Interviewer: The target is a bacterial cytidine deaminase: MNNAFVDIQKSWDLACSARKNSYSPYSRFAVGAALTLRTGGTVTGCNVENASYGGTVCAERTAVFAAVAQGYRDFEHLVVVTETTPASPPCAFCLGVLAEFCPPDFPIYLANLKGIEKSFTLGELLPHPFQLAKNSTLL

The starting nanobody, numbered sequentially along its chain, is: QVQLQESGGGLVQAGGSLRLSCAASGSLKNVRFMTWYRQAPGKQREWVATMDNKGETKYASSVEGRFTLSRDNAKNTVYLQMNSLKPEDTAVYYCNLFKRHDAYWGQGTQVTVSS

Here is the predicted structure of the unmutated complex.
């Protein structure tokens, strides 16, 4: 059995657990995410809402930010757990952040509490991501 | 588009065996993985076992050594052989097939293990 396949099922379990820690008093829409590292292991996230809404951070981004803060930049797949049927895809901000670290063939699994319901690649969800020109400087 | 029907659930005493079946309305050839989940009353659904498209199987630690996945491609059916059943295995068991971008689910079959 492919180790990545077993990791997807474990990621679903971890994303479900992380979802329980959601801070979502305004929307009541709890989301969990599990981001699997190329080196093995998993970093989780959950949504953390803000009263003005603009400071809200989605589960996918909390997972990416936590992973990068721990020194990881290479990822194998993402599982996102919502309670909706059908399962919800990442928002545009989350897709844009994933595109900073992940290639177009990066697998994203959309799940709910019943299990994994859909899969896409990052490129299928965000085919033309914003990129700075080669000669651009950020400073 | 793919329909699944589970069968083979029922009441069994602890230590007994059951064989669950999951019949698909179409070919298993293009299925990426075939999975059983279970859900006990008041608990979250949990992963039980998965078979990939090459026939390789993996199991949750709680059932490894007791449960066995198999398939019959001619009948488009996946089986879960459950041996040495415990009261903790009491749950509704759901079959799942993952094909292309989508998962397909059965309605579930009840397994009840009495002490």
């Amino acid at each position: 059995m492919n180790n990545a396949f077993v990791d997807i099922q474990k990621s679903w379990d971890l994303a479900c657990s992380a979802r329980k820690n959601s801070y979502s008093p305004y929307s009541r829409f709890a989301v969990g995410a599990a981001l699997t590292l190329r080196t093995g292991g998993t970093v989780t996230g959950c949504n953390v809402e803000n009263a003005s809404y603009g400071g809200t951070v989605c589960a996918e981004r909390t997972a990416v930010f936590a992973a990068v803060a721990q020194g990881y930049r290479d990822f194998e797949h993402l599982v996102v757990v919502t309670e909706t049927t059908p399962a919800s895809p990442p928002c545009a901000f989350c897709l844009g952040v994933l595109a900073e670290f992940c290639p177009p063939d990066f697998p994203i699994y959309l799940a709910n509490l019943k299990g994994i319901e859909k899969s896409f690649t990052l490129g299928e969800l965000l085919p033309h991501p914003f990129q700075l020109a080669k000669n651009s400087t950020l400073l | 588009q793919v329909q699944l029907q589970e069968s083979g659930g029922g009441l069994v005493q602890a230590g007994g065996s059951l064989r669950l079946s999951c019949a698909a309305s179409g070919s298993l050839k293009n299925v990426r993985f075939m999975t059983w989940y279970r859900q006990a009353p008041g608990k979250q659904r949990e992963w039980v076992a998965t078979m990939d498209n090459k026939g390789e199987t993996k199991y949750a630690s709680s059932v490894e050594g007791r449960f066995t996945l198999s398939r019959d491609n001619a009948k488009n059916t996946v089986y879960l052989q459950m041996n040495s059943l415990k009261p903790e295995d009491t749950a509704v068991y759901y079959c799942n097939l993952f094909k292309r971008h989508d998962a397909y689910w059965g309605q579930g079959t009840q397994v009840t293990v009495s002490s």

Designer: Every structure and binding outcome here comes from computation, not from experiment.

Interviewer: The first candidate is F33L, in the binder's CDR1. What happens?

Designer: F33 rests against the target's F5. The mutant is predicted to bind worse than the starting design, which remains the reference, our best so far. Leucine still reaches F5, but the binder's E56 and K58 lose contact with the target's M1. A flat aromatic ring may suit this spot better than a branched chain.

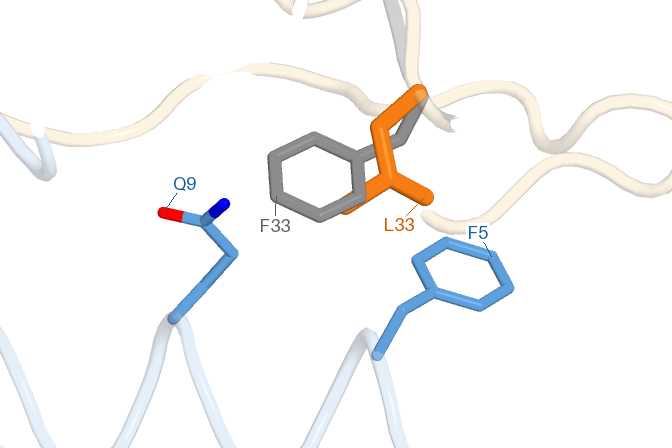
F33L beside target F5 and Q9, with the old side chain gray, the new one orange and the target's residues blue. Only one of the repeated predictions is pictured each time, with dashes for its possible hydrogen bonds; the text counts only contacts that most of the models share.

Interviewer: What about N96H, in CDR3?

Designer: N96 only grazes the target's I116. Histidine ranks far higher, and this candidate becomes the reference. H96 hydrogen-bonds to the I116 backbone, as does the binder's Y37 now, while binder R32 and T35 gain hydrogen bonds to target Y109 and Q9. A few contacts with target M1 and F120 disappear. Histidine probably spans a gap that asparagine cannot, helping its neighbors settle.

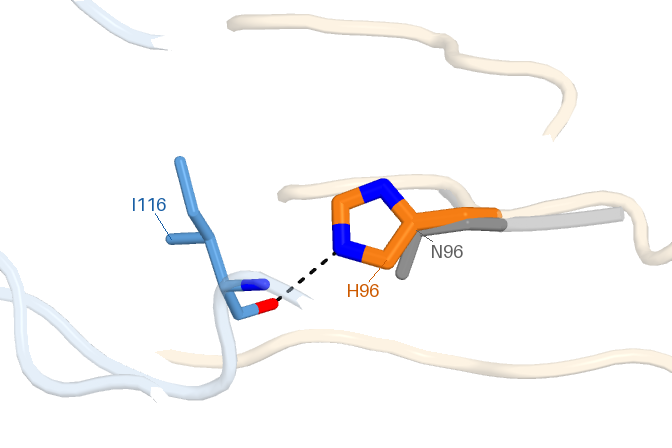
N96H next to target I116.

Interviewer: With H96 in place, how does F33Y fare?

Designer: F33 still lies against target F5. Tyrosine is predicted to bind far worse, so phenylalanine stays. The ring keeps its F5 contact, but the hydrogen bonds from binder R32 to target Y109 and binder T35 to target Q9 are lost. The added hydroxyl may be hard to accommodate, nudging the surrounding interface.

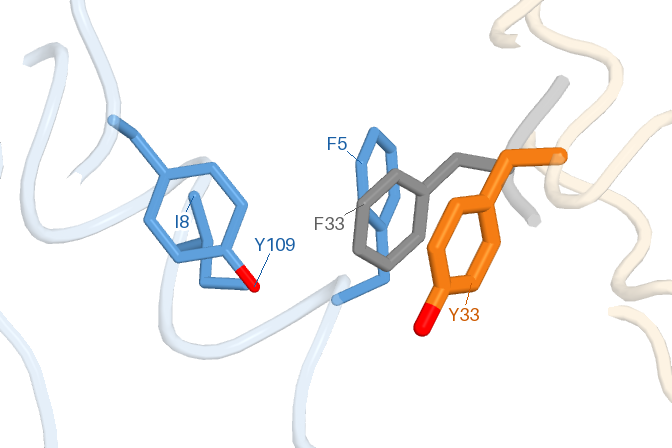
F33Y with target F5, I8 and Y109.

Interviewer: And A103H, further along CDR3?

Designer: A103 sits against the target's E117, and their backbones are hydrogen-bonded. This candidate ranks far lower and is dropped. Histidine keeps the backbone bond, touches target Y109 and the stretch from I116 to S119, and hydrogen-bonds to S119. Yet the binder shifts, and its R32 and T35 lose their hydrogen bonds. The extra bulk seems to win local contacts at the expense of the overall fit.

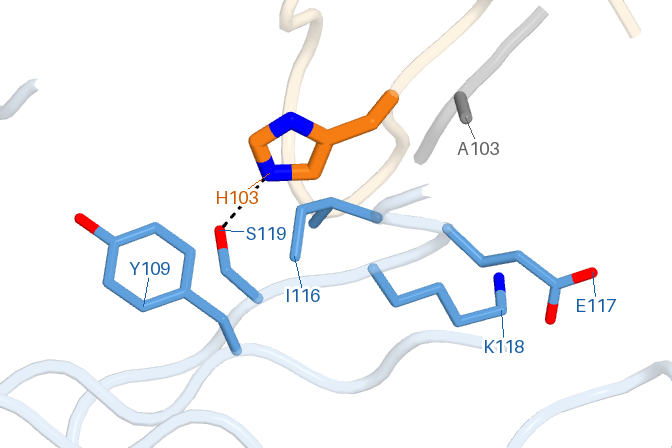
A103H alongside target Y109 and I116 through S119.

Interviewer: What does H96Q do?

Designer: H96 supplies a hydrogen bond to the target's I116 backbone. With glutamine, predicted binding is worse, so histidine remains. Q96 makes that bond too, but binder R32, T35 and W47 lose theirs to target Y109, Q9 and D13, respectively. The bond alone is evidently not enough; histidine's rigid ring may also help position the rest of the binding face.

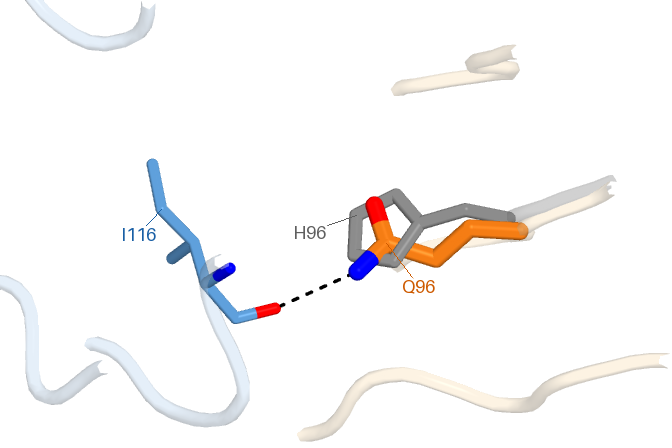
H96Q near target I116.

Interviewer: Moving to CDR2, what about T50S?

Designer: T50 touches the target's F5 and Q9. The ranking is about the same, and the reference keeps threonine. Serine, lacking the methyl group, loses F5 and only brushes Q9, which suggests those contacts contribute little.

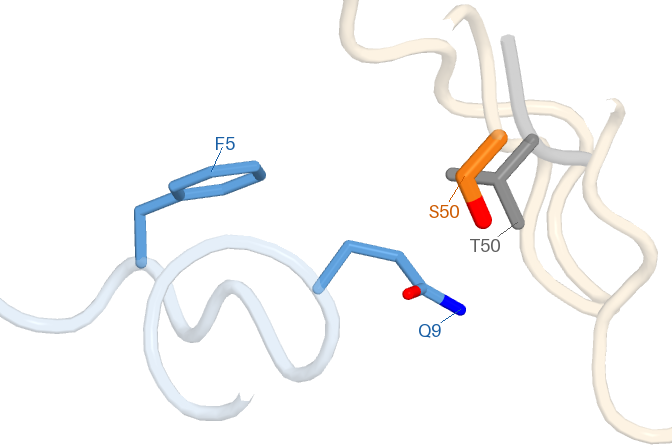
T50S with target F5 and Q9.

Interviewer: How about K58V, also in CDR2?

Designer: K58 leans on the target's V6. Predicted binding hardly changes, so lysine stays. Valine touches V6 as well. That contact presumably needs only some hydrocarbon, which either residue offers, and lysine's charge appears dispensable.

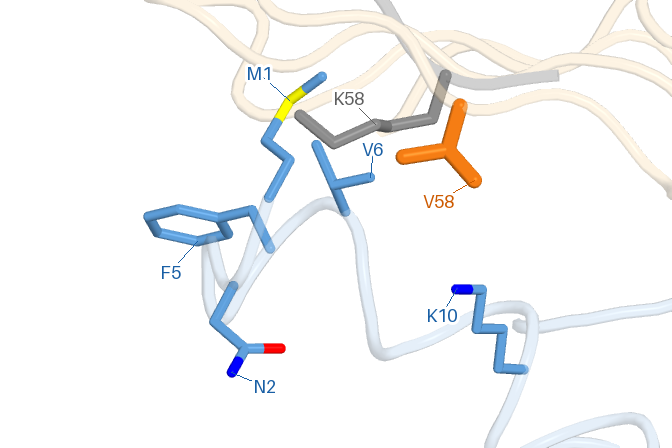
K58V amid target M1, N2, F5, V6 and K10.

Interviewer: What comes of H96F?

Designer: The mutation replaces the histidine bonded to the target's I116 backbone. It ranks far lower and is set aside. Phenylalanine has no side-chain hydrogen-bonding group and contacts target F5 instead. The binder moves, its T35 loses the bond to target Q9, and its Y37 comes away from target W12 and G115. Together with the glutamine result, this suggests position 96 needs both histidine's shape and its polarity.

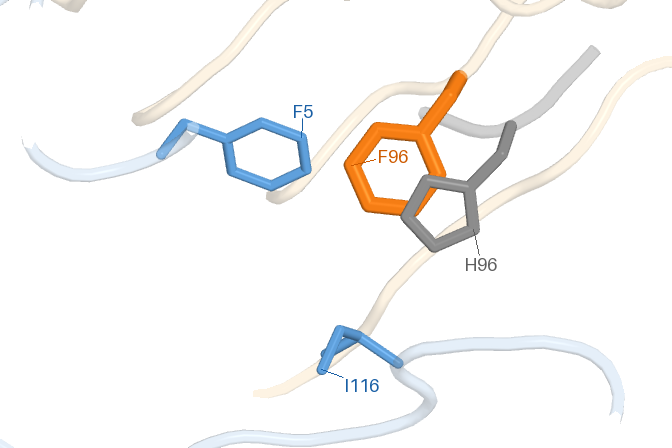
H96F with target F5 and I116.

Interviewer: And T50F?

Designer: Again the starting point is threonine against target F5 and Q9. The candidate comes out roughly level with the reference, which stands. Phenylalanine keeps those contacts and reaches target I8, while binder H101 touches target F120. There seems to be room for a ring, but no clear reward for filling it.

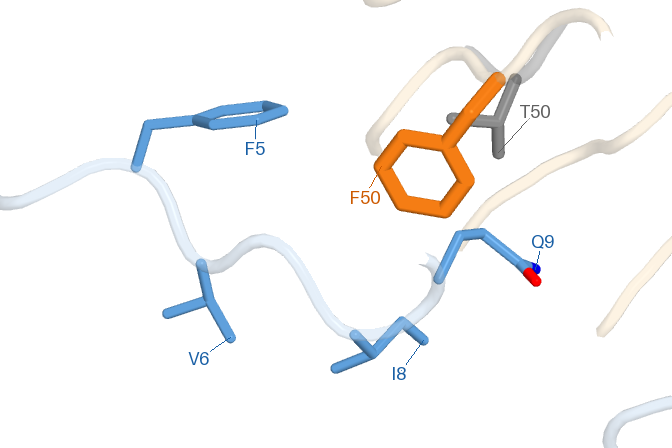
T50F among target F5, V6, I8 and Q9.

Interviewer: Next door is M51V. How does that go?

Designer: M51 has only a glancing contact with target F5. Valine is predicted to bind far worse, so methionine is retained. V51 makes no stable target contact, and binder R32 and T35 lose their hydrogen bonds to target Y109, S119 and Q9. So faint a contact hardly explains this. Methionine may support the binder's loops from within, in a way the shorter, branched valine cannot.

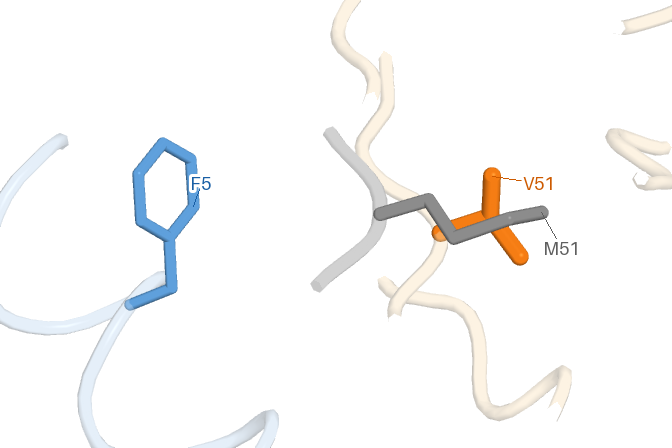
M51V near target F5.

Interviewer: What about T57L, in the same loop?

Designer: T57 has no lasting contact with the target. The mutant ranks about the same and is not carried forward. Leucine also stays clear of the target, which probably explains the indifference. Small gains elsewhere, such as binder F33 touching target I116, bring no clear advantage.

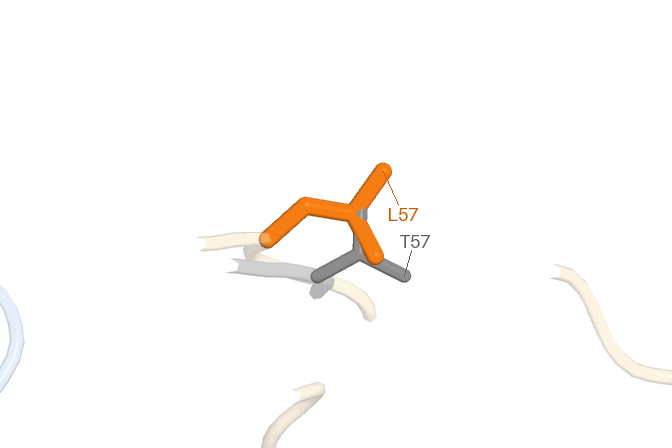
T57L, with no target residue close enough to be drawn.

Interviewer: How does T50N compare?

Designer: The reference still has threonine touching target F5 and Q9. Predicted binding is essentially unchanged, and T50 stays. Asparagine keeps only the Q9 contact. Elsewhere, binder K58 leaves target V6, while binder W47 gains a hydrogen bond to the Q9 backbone. With small, aromatic and amide side chains all tolerated, position 50 looks permissive.

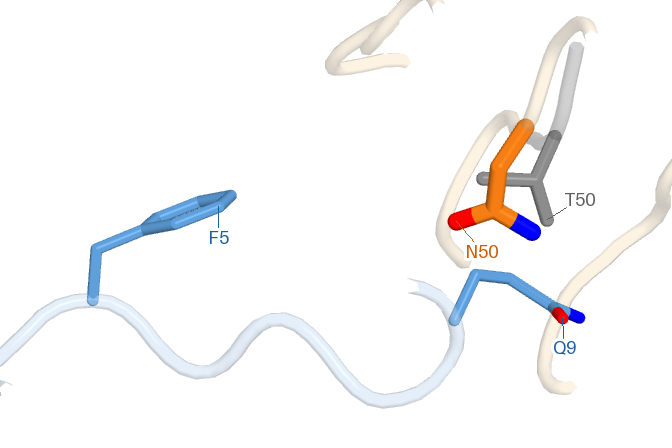
T50N beside target F5 and Q9.

Interviewer: What happens with D52N, also in CDR2?

Designer: D52 lies against the target's F5. Asparagine is predicted to bind better, and it joins H96 in the new reference. It touches the same residue, so the contacts do not explain the gain. Plausibly, a neutral amide is less costly than a charged carboxylate to shield from water beside a nonpolar ring.

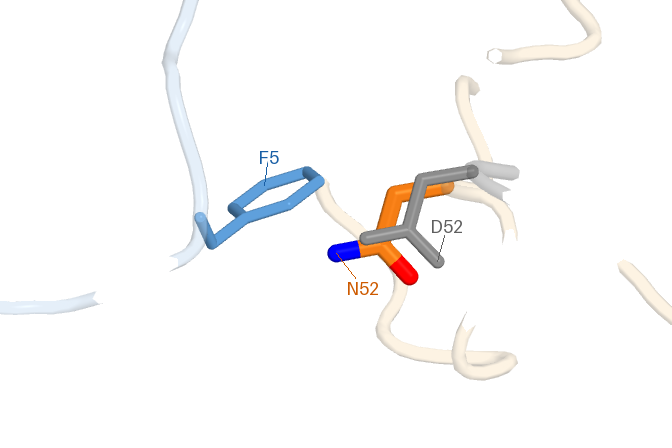
D52N next to target F5.

Interviewer: Back in CDR3, what about F98L?

Designer: F98 covers the target's Y109, I116, K118 and S119. Leucine ranks higher, making this candidate the reference. L98 keeps all but the K118 contact. Binder H101 now touches target F120 and hydrogen-bonds to E124, and binder K58 reaches target D7, although binder Q44 loses its bond to target K20. A smaller side chain that is still hydrophobic may let CDR3 sit more snugly.

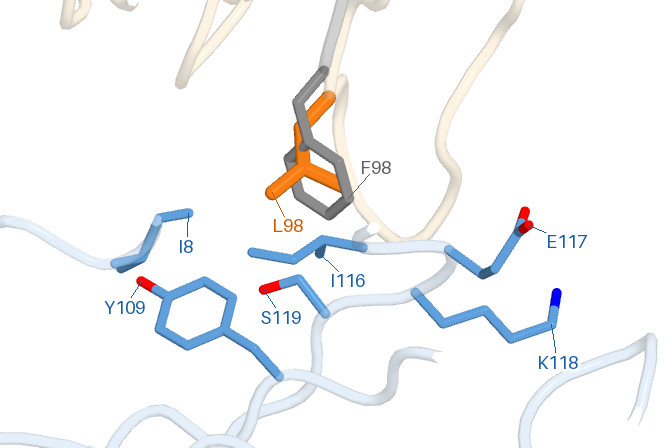
F98L with target I8, Y109 and I116 through S119.

Interviewer: And T35N, in CDR1?

Designer: T35 both rests against the target's Q9 and hydrogen-bonds to it. Predicted binding is far worse with asparagine, so threonine is kept. The hydrogen bond survives, but the close packing does not. In the binder's framework, Y37 and R45 lose their bonds to the target backbone at I116 and K114, and W47 leaves target W12. Threonine's compact shape probably lets this whole face approach closely.

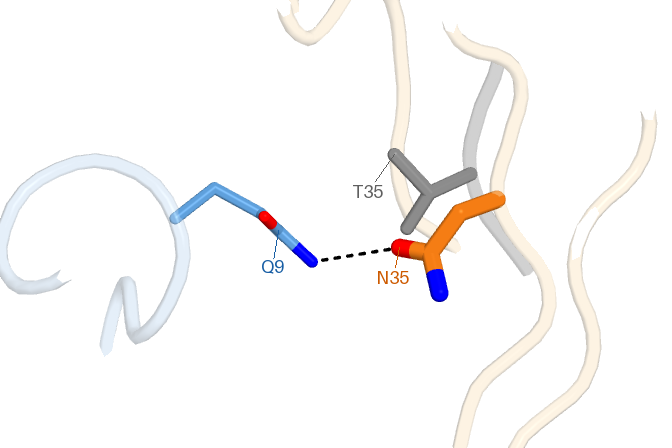
T35N facing target Q9.

Interviewer: What does F33P do?

Designer: In the current reference, F33 contacts the target's I8. Proline ranks lower and is discarded. It makes no consistent target contact, and binder R32 and R45 lose hydrogen bonds to target S119 and the K114 backbone. Losing the ring probably leaves a gap, and proline may also constrain CDR1.

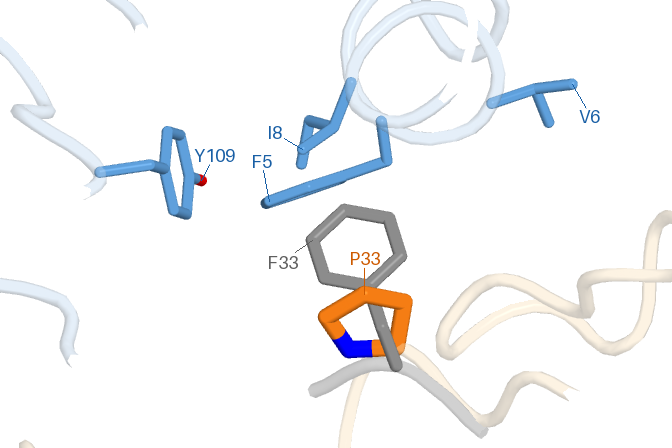
F33P with target F5, V6, I8 and Y109.

Interviewer: How about L98S?

Designer: L98 nestles against target Y109, I116 and S119. Serine ranks far lower, so leucine stays. The prediction no longer settles on a reliable placement of the binder, so there are no new contacts to interpret. A small polar residue likely leaves this partly hydrophobic patch uncovered, whereas phenylalanine and leucine both cover it.

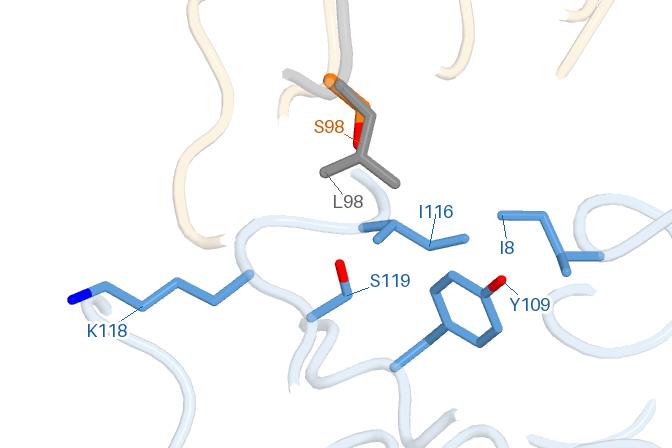
L98S with target I8, Y109, I116, K118 and S119.

Interviewer: Which design comes out best overall?

Designer: The one carrying N96H, D52N and F98L. It is predicted to bind far better than the start, with a confidently modelled interface. Its sequence is: QVQLQESGGGLVQAGGSLRLSCAASGSLKNVRFMTWYRQAPGKQREWVATMNNKGETKYASSVEGRFTLSRDNAKNTVYLQMNSLKPEDTAVYYCHLLKRHDAYWGQGTQVTVSS

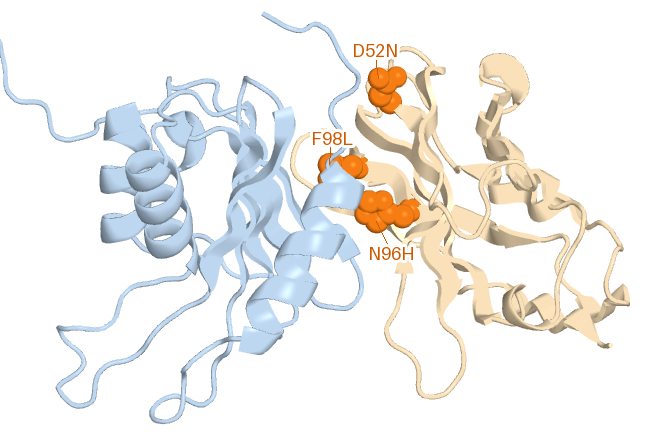
The whole final complex, with the target pale blue, the binder pale orange and the side chains that differ from the start as orange spheres.

Interviewer: So what does this target want from a binder?

Designer: The predictions favor a binder that grips both the target's strand from G115 to F120 and its N-terminal region around F5, I8, Q9 and W12.

Along the strand, binder H96 and Y37 hydrogen-bond to the I116 backbone, H101 and A103 pair backbone to backbone with S119 and E117, and D102 forms a salt bridge with K118. Binder R32 bonds to target Y109 and S119. The favored choices are histidine at binder position 96, a medium hydrophobic residue like leucine at 98, and the small alanine at 103.

Toward the target's N-terminus, the predictions favor phenylalanine at binder position 33, threonine at 35 against Q9, and neutral asparagine at 52 beside F5, with methionine kept at 51. The framework's Y37, R45, W47 and W105 also contact the target, though they are never varied. Binder positions 50, 57 and 58 tolerate the substitutions tried.

The changes to avoid, by these predictions, are added bulk at 103, a hydroxyl on the ring at 33 or loss of that ring, an amide or nonpolar ring at 96, serine at 98, asparagine at 35 and valine at 51. Extra contacts at one residue are not enough when the surrounding hydrogen bonds give way.